User: The target is a 4'-phosphopantetheinyl transferase domain-containing protein from Paramecium.

Target sequence: MKAIKGIGVDIVNNQRMLNIIKAQYAERFLVKVLHPYEIEQFKGKPTIQLQQQFLASRWAVKEALVKASSFKELVFPEVEICRKHDKPNIVLHNKNLEYFKKNFGNDYEIQVSISHEDSYSIGFVILQI

Starting minibinder: SEEEHIEAFMDAEEENNPAKALAAVRALLSEALEESREEAIAMAKFLKRFARFSGNPDDDFNDDEWDEIIEEYEQ

Predicted starting complex, target first:
């Protein structure tokens, strides 16, 4: 049985993402925040409203992971949020994976929940060791 | 413009130049029109969170300086 090492929550206004998506710097921002597979998913969304929600939720989850792990230098594009057994799941790559193995061992678990209401997206993360 | 200052921030981060990044945020905040002030403050807070994710810990990048500048305009 694993103990809770940390908990993180973050809330993001979807409208803020709209301003970013419409700006000339949008692609530079996406590359700094999203994993390449997430960029592909973002670009495949059929509406800008779904793009806003997608970007906001990924940002919120990655911020929540920073809070749950206390790893302020988390590299966001090396965090991949995907689905596993119909639930959100986090896969860590490269330097994030190395940090987690070094500081939390090989048996940590990351639980993720995402919710949306009105114009906000919420990410919730539990780190268990 | 707002976009120009945000792009200058991103350039500064790519150059690993925290002083230039902070200067870009000051420009964003100081040049914001009164009716756009709340939006500029929200963007400055967002850029602070952004910098934390992509920056190295260093002695030249002080969270207290960021907070002081943002608080000055949060009125």

All structures and binding outcomes here are model predictions, not measurements.

Does E13->T/E14->A make the binder less effective?

Model: No, it is predicted to be about equally effective. In the binder's first helix, E13 and E14 form salt bridges with target K32 and R28. T13 only grazes K32 and A14 makes no lasting contact, so these bridges seem dispensable here. The starting sequence remains the working design.

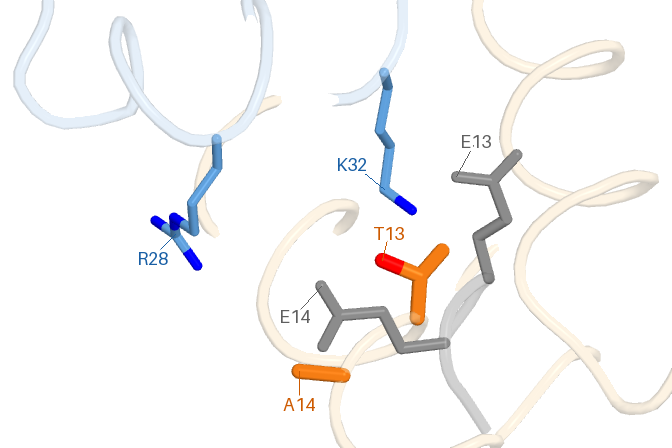
E13->T/E14->A beside target R28 and K32, with old side chains gray, new ones orange and target residues blue. Only one of the repeated predictions is pictured each time, with dashes for its possible hydrogen bonds; some don't hold up in repeat predictions, and the text doesn't count them.

User: Does the binder attach better after A42->S?

Model: No, predicted attachment is about as before. A42, in the third helix, brushes target R16. Serine adds a hydrogen bond to it, perhaps worth little because water offers the same. The swap is not kept.

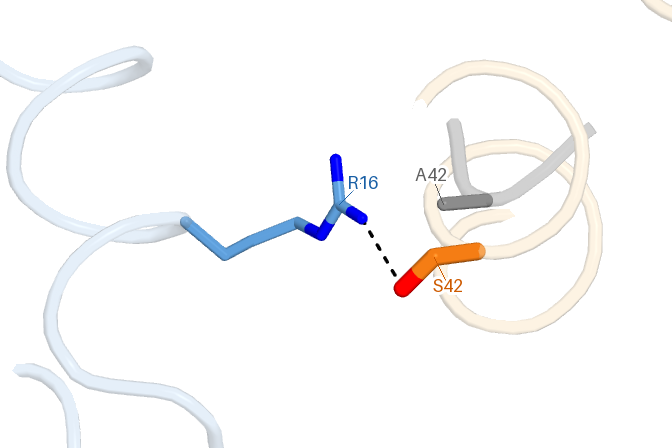
A42->S beside target R16.

User: Where does E3->L/R49->L stand against the working design?

Model: Far behind in predicted binding. E3, in the first helix, rests against target A23 and Q24, while R49, in the third, forms a salt bridge with target E63. The variant cannot be placed reliably. Losing that bridge is a plausible cause, but neither swap is tested alone.

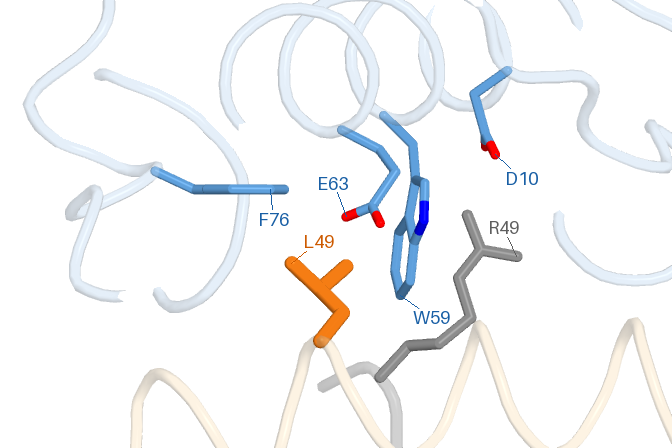
R49->L with target D10, W59, E63 and F76.

User: Any binding penalty from M10->I?

Model: None is predicted, and no bonus either. M10, in the first helix, lies against target Y25, R28 and F29. The shorter isoleucine loses F29, while binder E7 gains a salt bridge to R28 and binder R49 reaches target V66. These shifts may cancel out, and M10 stays.

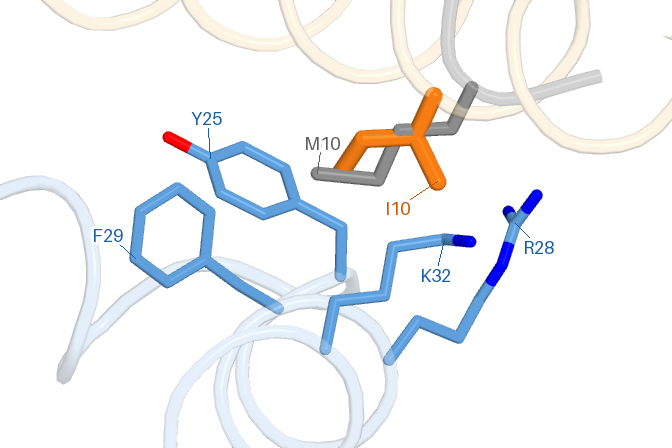
M10->I among target Y25, R28, F29 and K32.

User: Is the binder less effective with E13->K/A42->Q?

Model: No, the model rates it about the same. K13 gives up the bridge to target K32, Q42 only skims target R16, and binder M10 slips off target Y25. Even a charge reversal at 13 seems tolerated. Neither swap is kept.

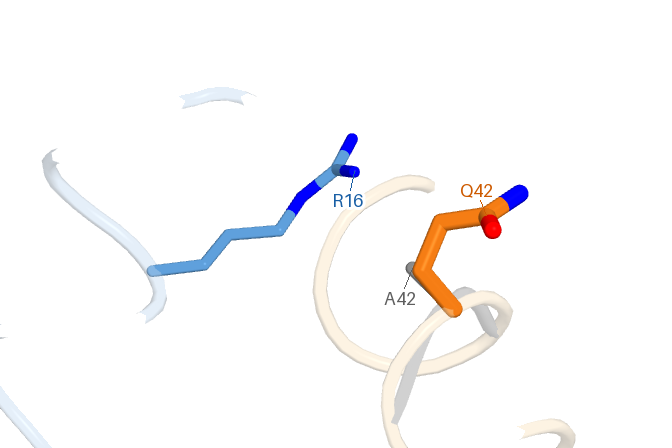
A42->Q near target R16, with the old binder laid onto the new pose.

User: Does M43->T/P57->I improve attachment?

Model: No, computed attachment is much the same. M43, in the third helix, lightly touches target R16 and Y25, and threonine retains only the touch on R16. Loop position 57 has no stable contact with either side chain. Little seems at stake in this pose, and the working design stands.

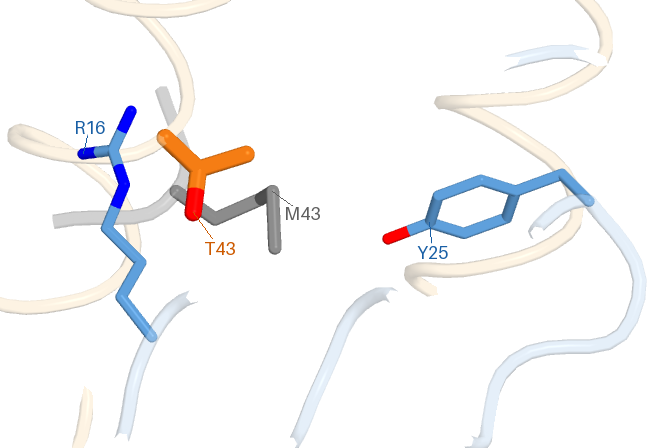
M43->T near target R16 and Y25.

User: How does M10->E/R52->Y compare with the working design?

Model: It falls far behind in predicted binding, with no dependable placement. R52, in the third helix, only grazes target K72, whereas M10 covers target Y25, R28 and F29. A charge against those aromatic rings could be costly, though Y52 may share the blame.

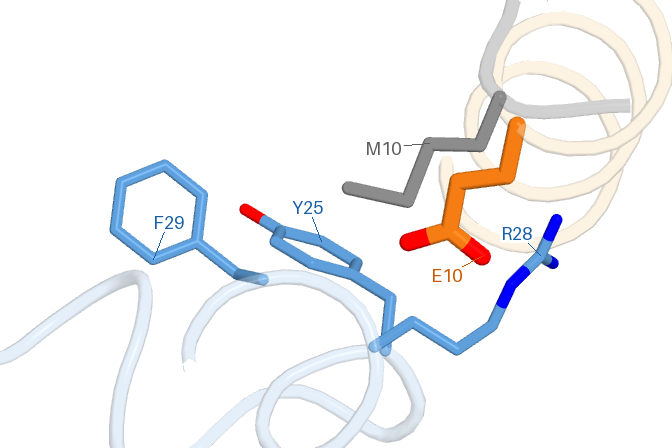
M10->E by target Y25, R28 and F29, with the variant laid onto the earlier pose.

User: Is there a penalty for E3->S/R49->K?

Model: The model shows neither penalty nor bonus. S3 leaves target A23 and Q24 and just reaches Y25. K49 still lies against target E63 but forms its salt bridge with target D10. Keeping a positive charge near these acids may be what suffices. The swaps are not adopted.

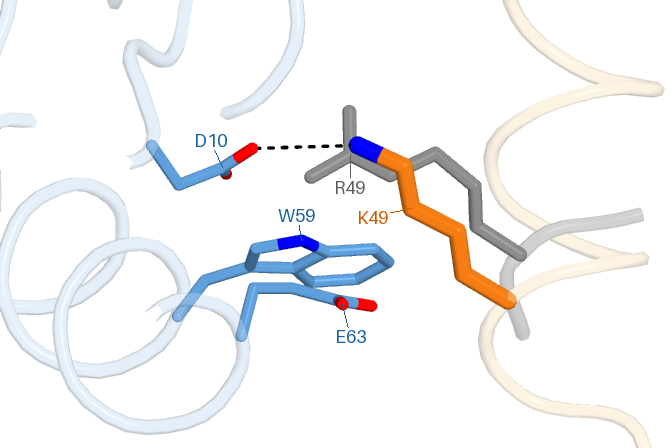
R49->K with target D10, W59 and E63.

User: Does E3->Y/I6->L make the binder less effective?

Model: Yes, it is predicted to be less effective. E3 and I6 seat the start of the first helix against target A23, Q24 and Y25. The variant's position is uncertain, so contacts cannot show whether the bulky tyrosine or the differently branched leucine is responsible.

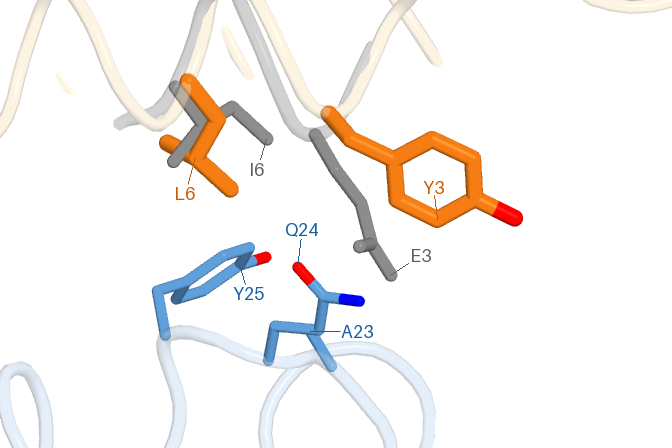
E3->Y/I6->L by target A23, Q24 and Y25, with the variant laid onto the earlier pose.

User: Does the binder attach better after E13->Q/F46->Y?

Model: Yes, it is predicted to attach better, and this becomes the working design. Q13 replaces the salt bridge to target K32 with a hydrogen bond. In the third helix, Y46 keeps phenylalanine's contacts with target F29 and W59 and adds M17 and I20. Binder M10, A42 and R49 also settle against target K32, R16 and V66, respectively, though R49 lies less snugly against E63. The tyrosine's wider reach may explain the gain, but this step does not separate the swaps.

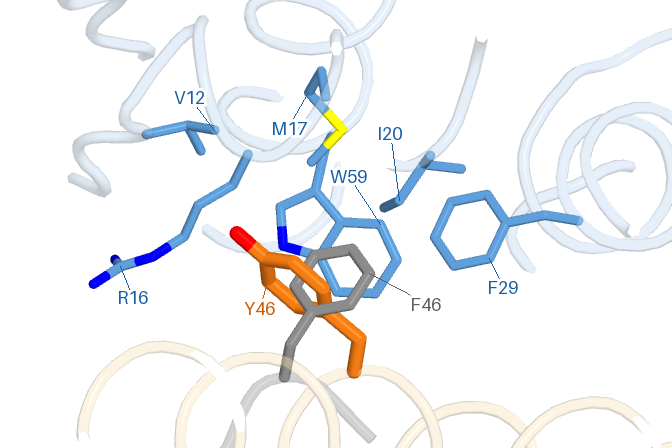
F46->Y among target R16, M17, I20, F29 and W59.

User: Where does M43->A/Y46->H stand?

Model: Far behind the working design in predicted binding. M43 now rests on target I20, a contact alanine loses. H46 holds only target W59, letting go of M17, I20 and F29. Binder R49 loses target V66, F76 and its hydrogen bond to the K72 backbone. New salt bridges elsewhere apparently cannot replace this hydrophobic coverage.

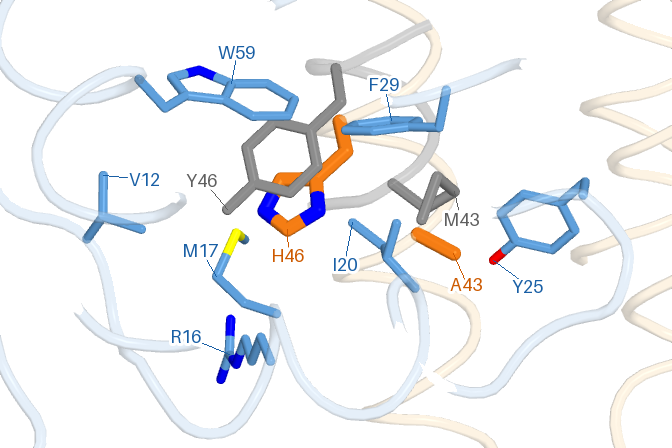
M43->A/Y46->H with target M17, I20, F29 and W59.

User: Any penalty from A42->V/N56->D?

Model: None; the model predicts a bonus, and both swaps join the working design. V42 lies against target R16 as alanine does, and binder Y46 now meets R16 too. Loop position 56 has no lasting contact before or after. Valine may fit the arginine's hydrocarbon stem better, but the contacts do not settle which swap helps.

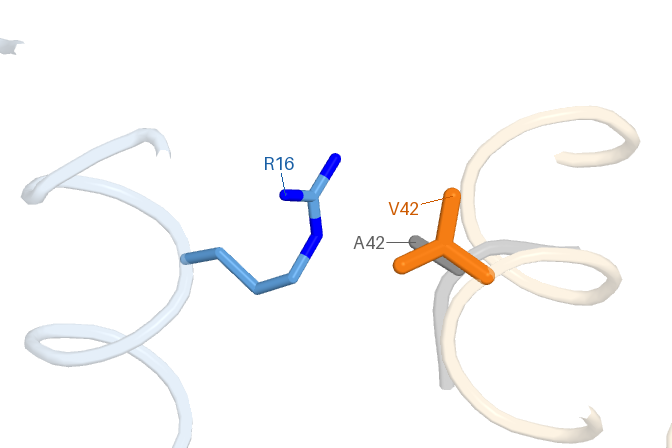
A42->V beside target R16.

User: Is the binder less effective with E7->P/R49->Q?

Model: Yes, far less effective in the prediction. R49 lies along target W59, V66 and F76, bridges to E63 and hydrogen-bonds to the K72 backbone. The shorter, neutral glutamine merely brushes E63. P7 turns a light touch on target Y25 into closer contact, but proline may distort the first helix. Binder Q13 also loses its bond to target K32. Either swap could contribute.

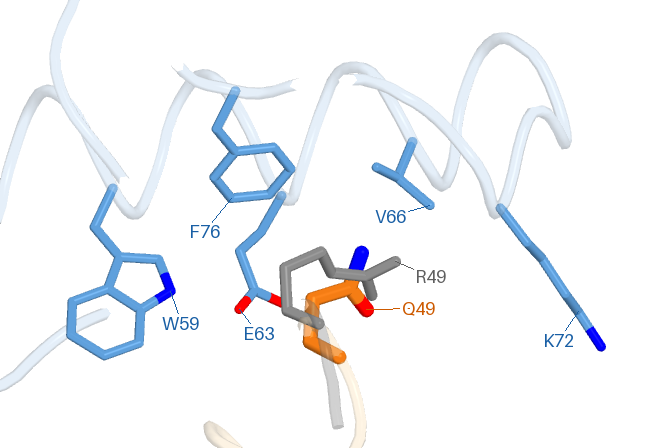
R49->Q with target W59, E63, V66, K72 and F76.

User: Does Y46->F, on its own, improve attachment?

Model: No, predicted attachment is much poorer. Phenylalanine keeps target F29 and W59 and gains V33, but loses R16, M17 and I20. Binder R49 and R52 also lose hydrogen bonds to the backbone of target K72 and E73. Only a hydroxyl is removed, so it appears to matter for seating the ring and its helix. Y46 stays.

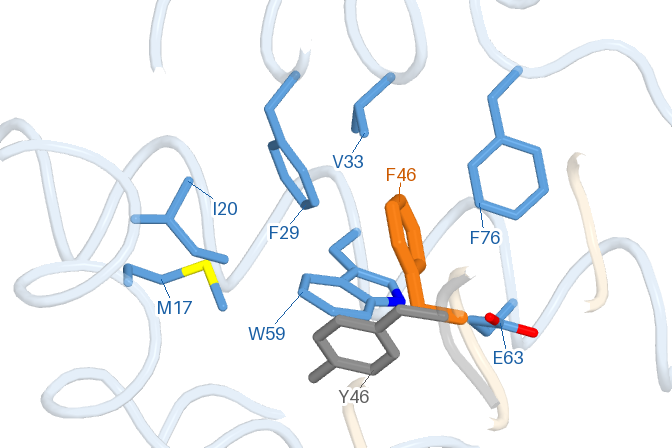
Y46->F among target M17, I20, F29, V33 and W59.

User: Where does F53->G stand against the working design?

Model: Far ahead in predicted binding, so it is carried forward. F53, in the loop after the third helix, touches target F76 in the starting design but by now has no stable contact. G53 sits lightly against target E73, L74 and V75. Binder E7 gains contact with target Y25 and a salt bridge to R28, while M10 leaves Y25. Binder R52 loses its bond to the target E73 backbone and nears the like-charged K72. Shedding an idle ring and gaining flexibility may let the loop settle, though the contacts only partly explain so large a gain.

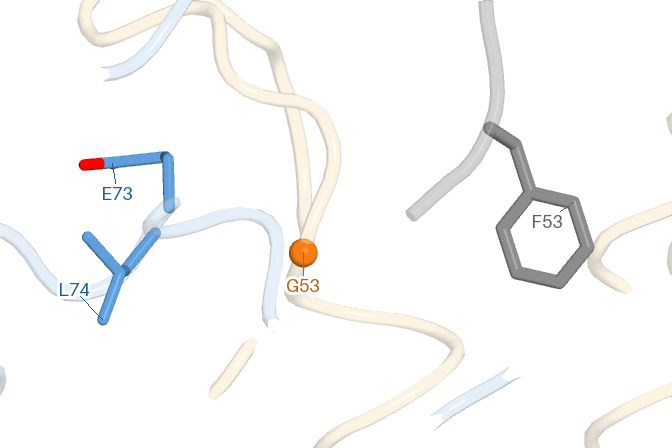
F53->G near target E73 and L74, with the old binder laid onto the new pose.

User: Is there a penalty for Q13->W/E14->W?

Model: Yes, a large predicted one. The hydrogen bond to target K32 and the salt bridge to target R28 vanish, neither tryptophan finds a lasting contact, and binder M10 loses K32. Since smaller replacements are tolerated in the starting design, bulk may matter more than the lost bonds.

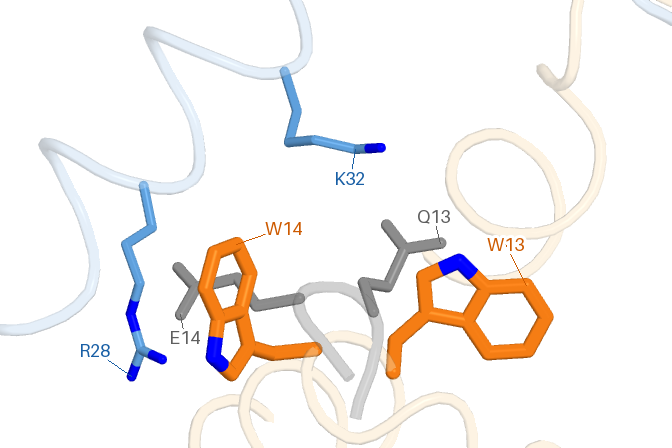
Q13->W/E14->W beside target R28 and K32.

User: Does F50->K/D59->G make the binder less effective?

Model: Yes, it is predicted to be far less effective, with no trustworthy placement. F50, in the third helix, nestles among target F29, K32, V33 and W59. Lysine would put a charge into that largely hydrophobic patch, probably outweighing any relief from moving binder D59's loop charge away from target E73. The swaps are not separated, however.

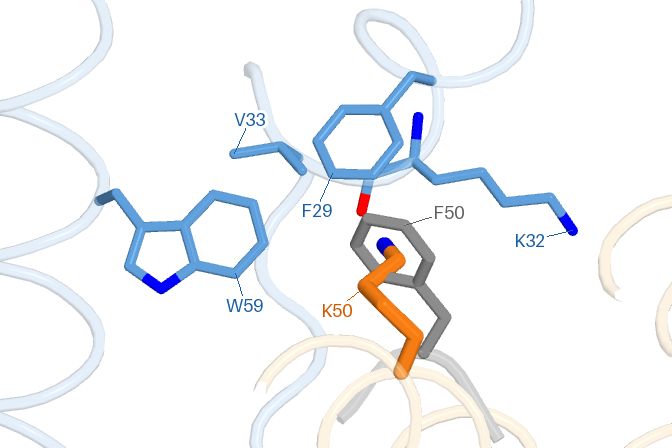
F50->K with target F29, K32, V33 and W59.

User: Does the binder attach better after E7->L/P57->I?

Model: No, it is expected to attach much less well, and its pose is unresolved. Leucine cannot keep E7's salt bridge to target R28. P57 now rests against target F71 and Y99, so isoleucine, tolerated when this position made no contact, may disrupt something. Either loss could matter.

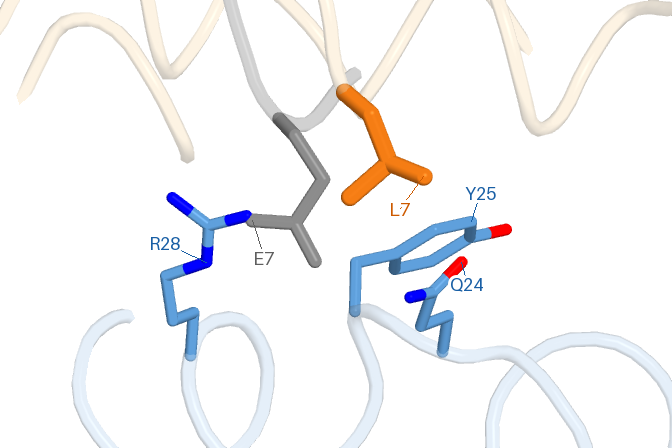
E7->L near target Q24, Y25 and R28.

User: How does P57->A compare with the working design?

Model: It is behind in predicted binding. Alanine loses target F71 and Y99 and only grazes K95. Binder G55 trades its backbone hydrogen bond with target E73 for one with K95, and binder R52 moves away from K72. Proline probably both meets the aromatic rings and holds the loop in shape, so it stays.

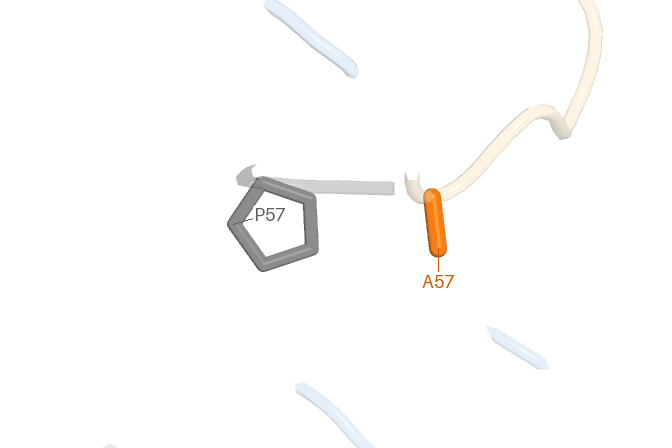
P57->A, with the old binder laid onto the new pose and no target residue close enough to draw.

User: Which design is best overall, and what does this target want from a binder?

Model: The best carries E13->Q/A42->V/F46->Y/F53->G/N56->D. Its predicted binding is far better than the start's, and its modelled interface is confident.

Final sequence: SEEEHIEAFMDAQEENNPAKALAAVRALLSEALEESREEAIVMAKYLKRFARGSGDPDDDFNDDEWDEIIEEYEQ

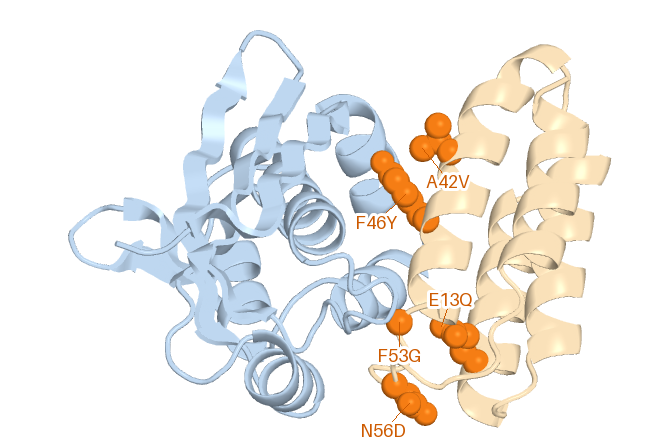
The whole final complex, with the target pale blue, the binder pale orange and the side chains that differ from the start as orange spheres.

The predictions favor an aromatic core on the third helix: tyrosine at 46, spanning target M17, I20, F29 and W59, and phenylalanine at 50, against F29, K32, V33 and W59. Beside them, 49 suits a long, positive side chain that reaches target E63 or D10, while V42 and M43 cover target R16 and I20.

On the first helix, they favor a hydrophobic residue at 10, with I6 against target Y25 and E7 paired with R28. Positions 13 and 14 tolerate some modest replacements. In the loop, they favor glycine at 53 and proline at 57, the latter against target F71 and Y99.

The clearest things to avoid, from single swaps, are phenylalanine at 46 or 53 and alanine at 57. Paired swaps also caution against charge at 10 or 50, a neutral residue at 49, proline or leucine at 7, and bulky rings at 13 and 14.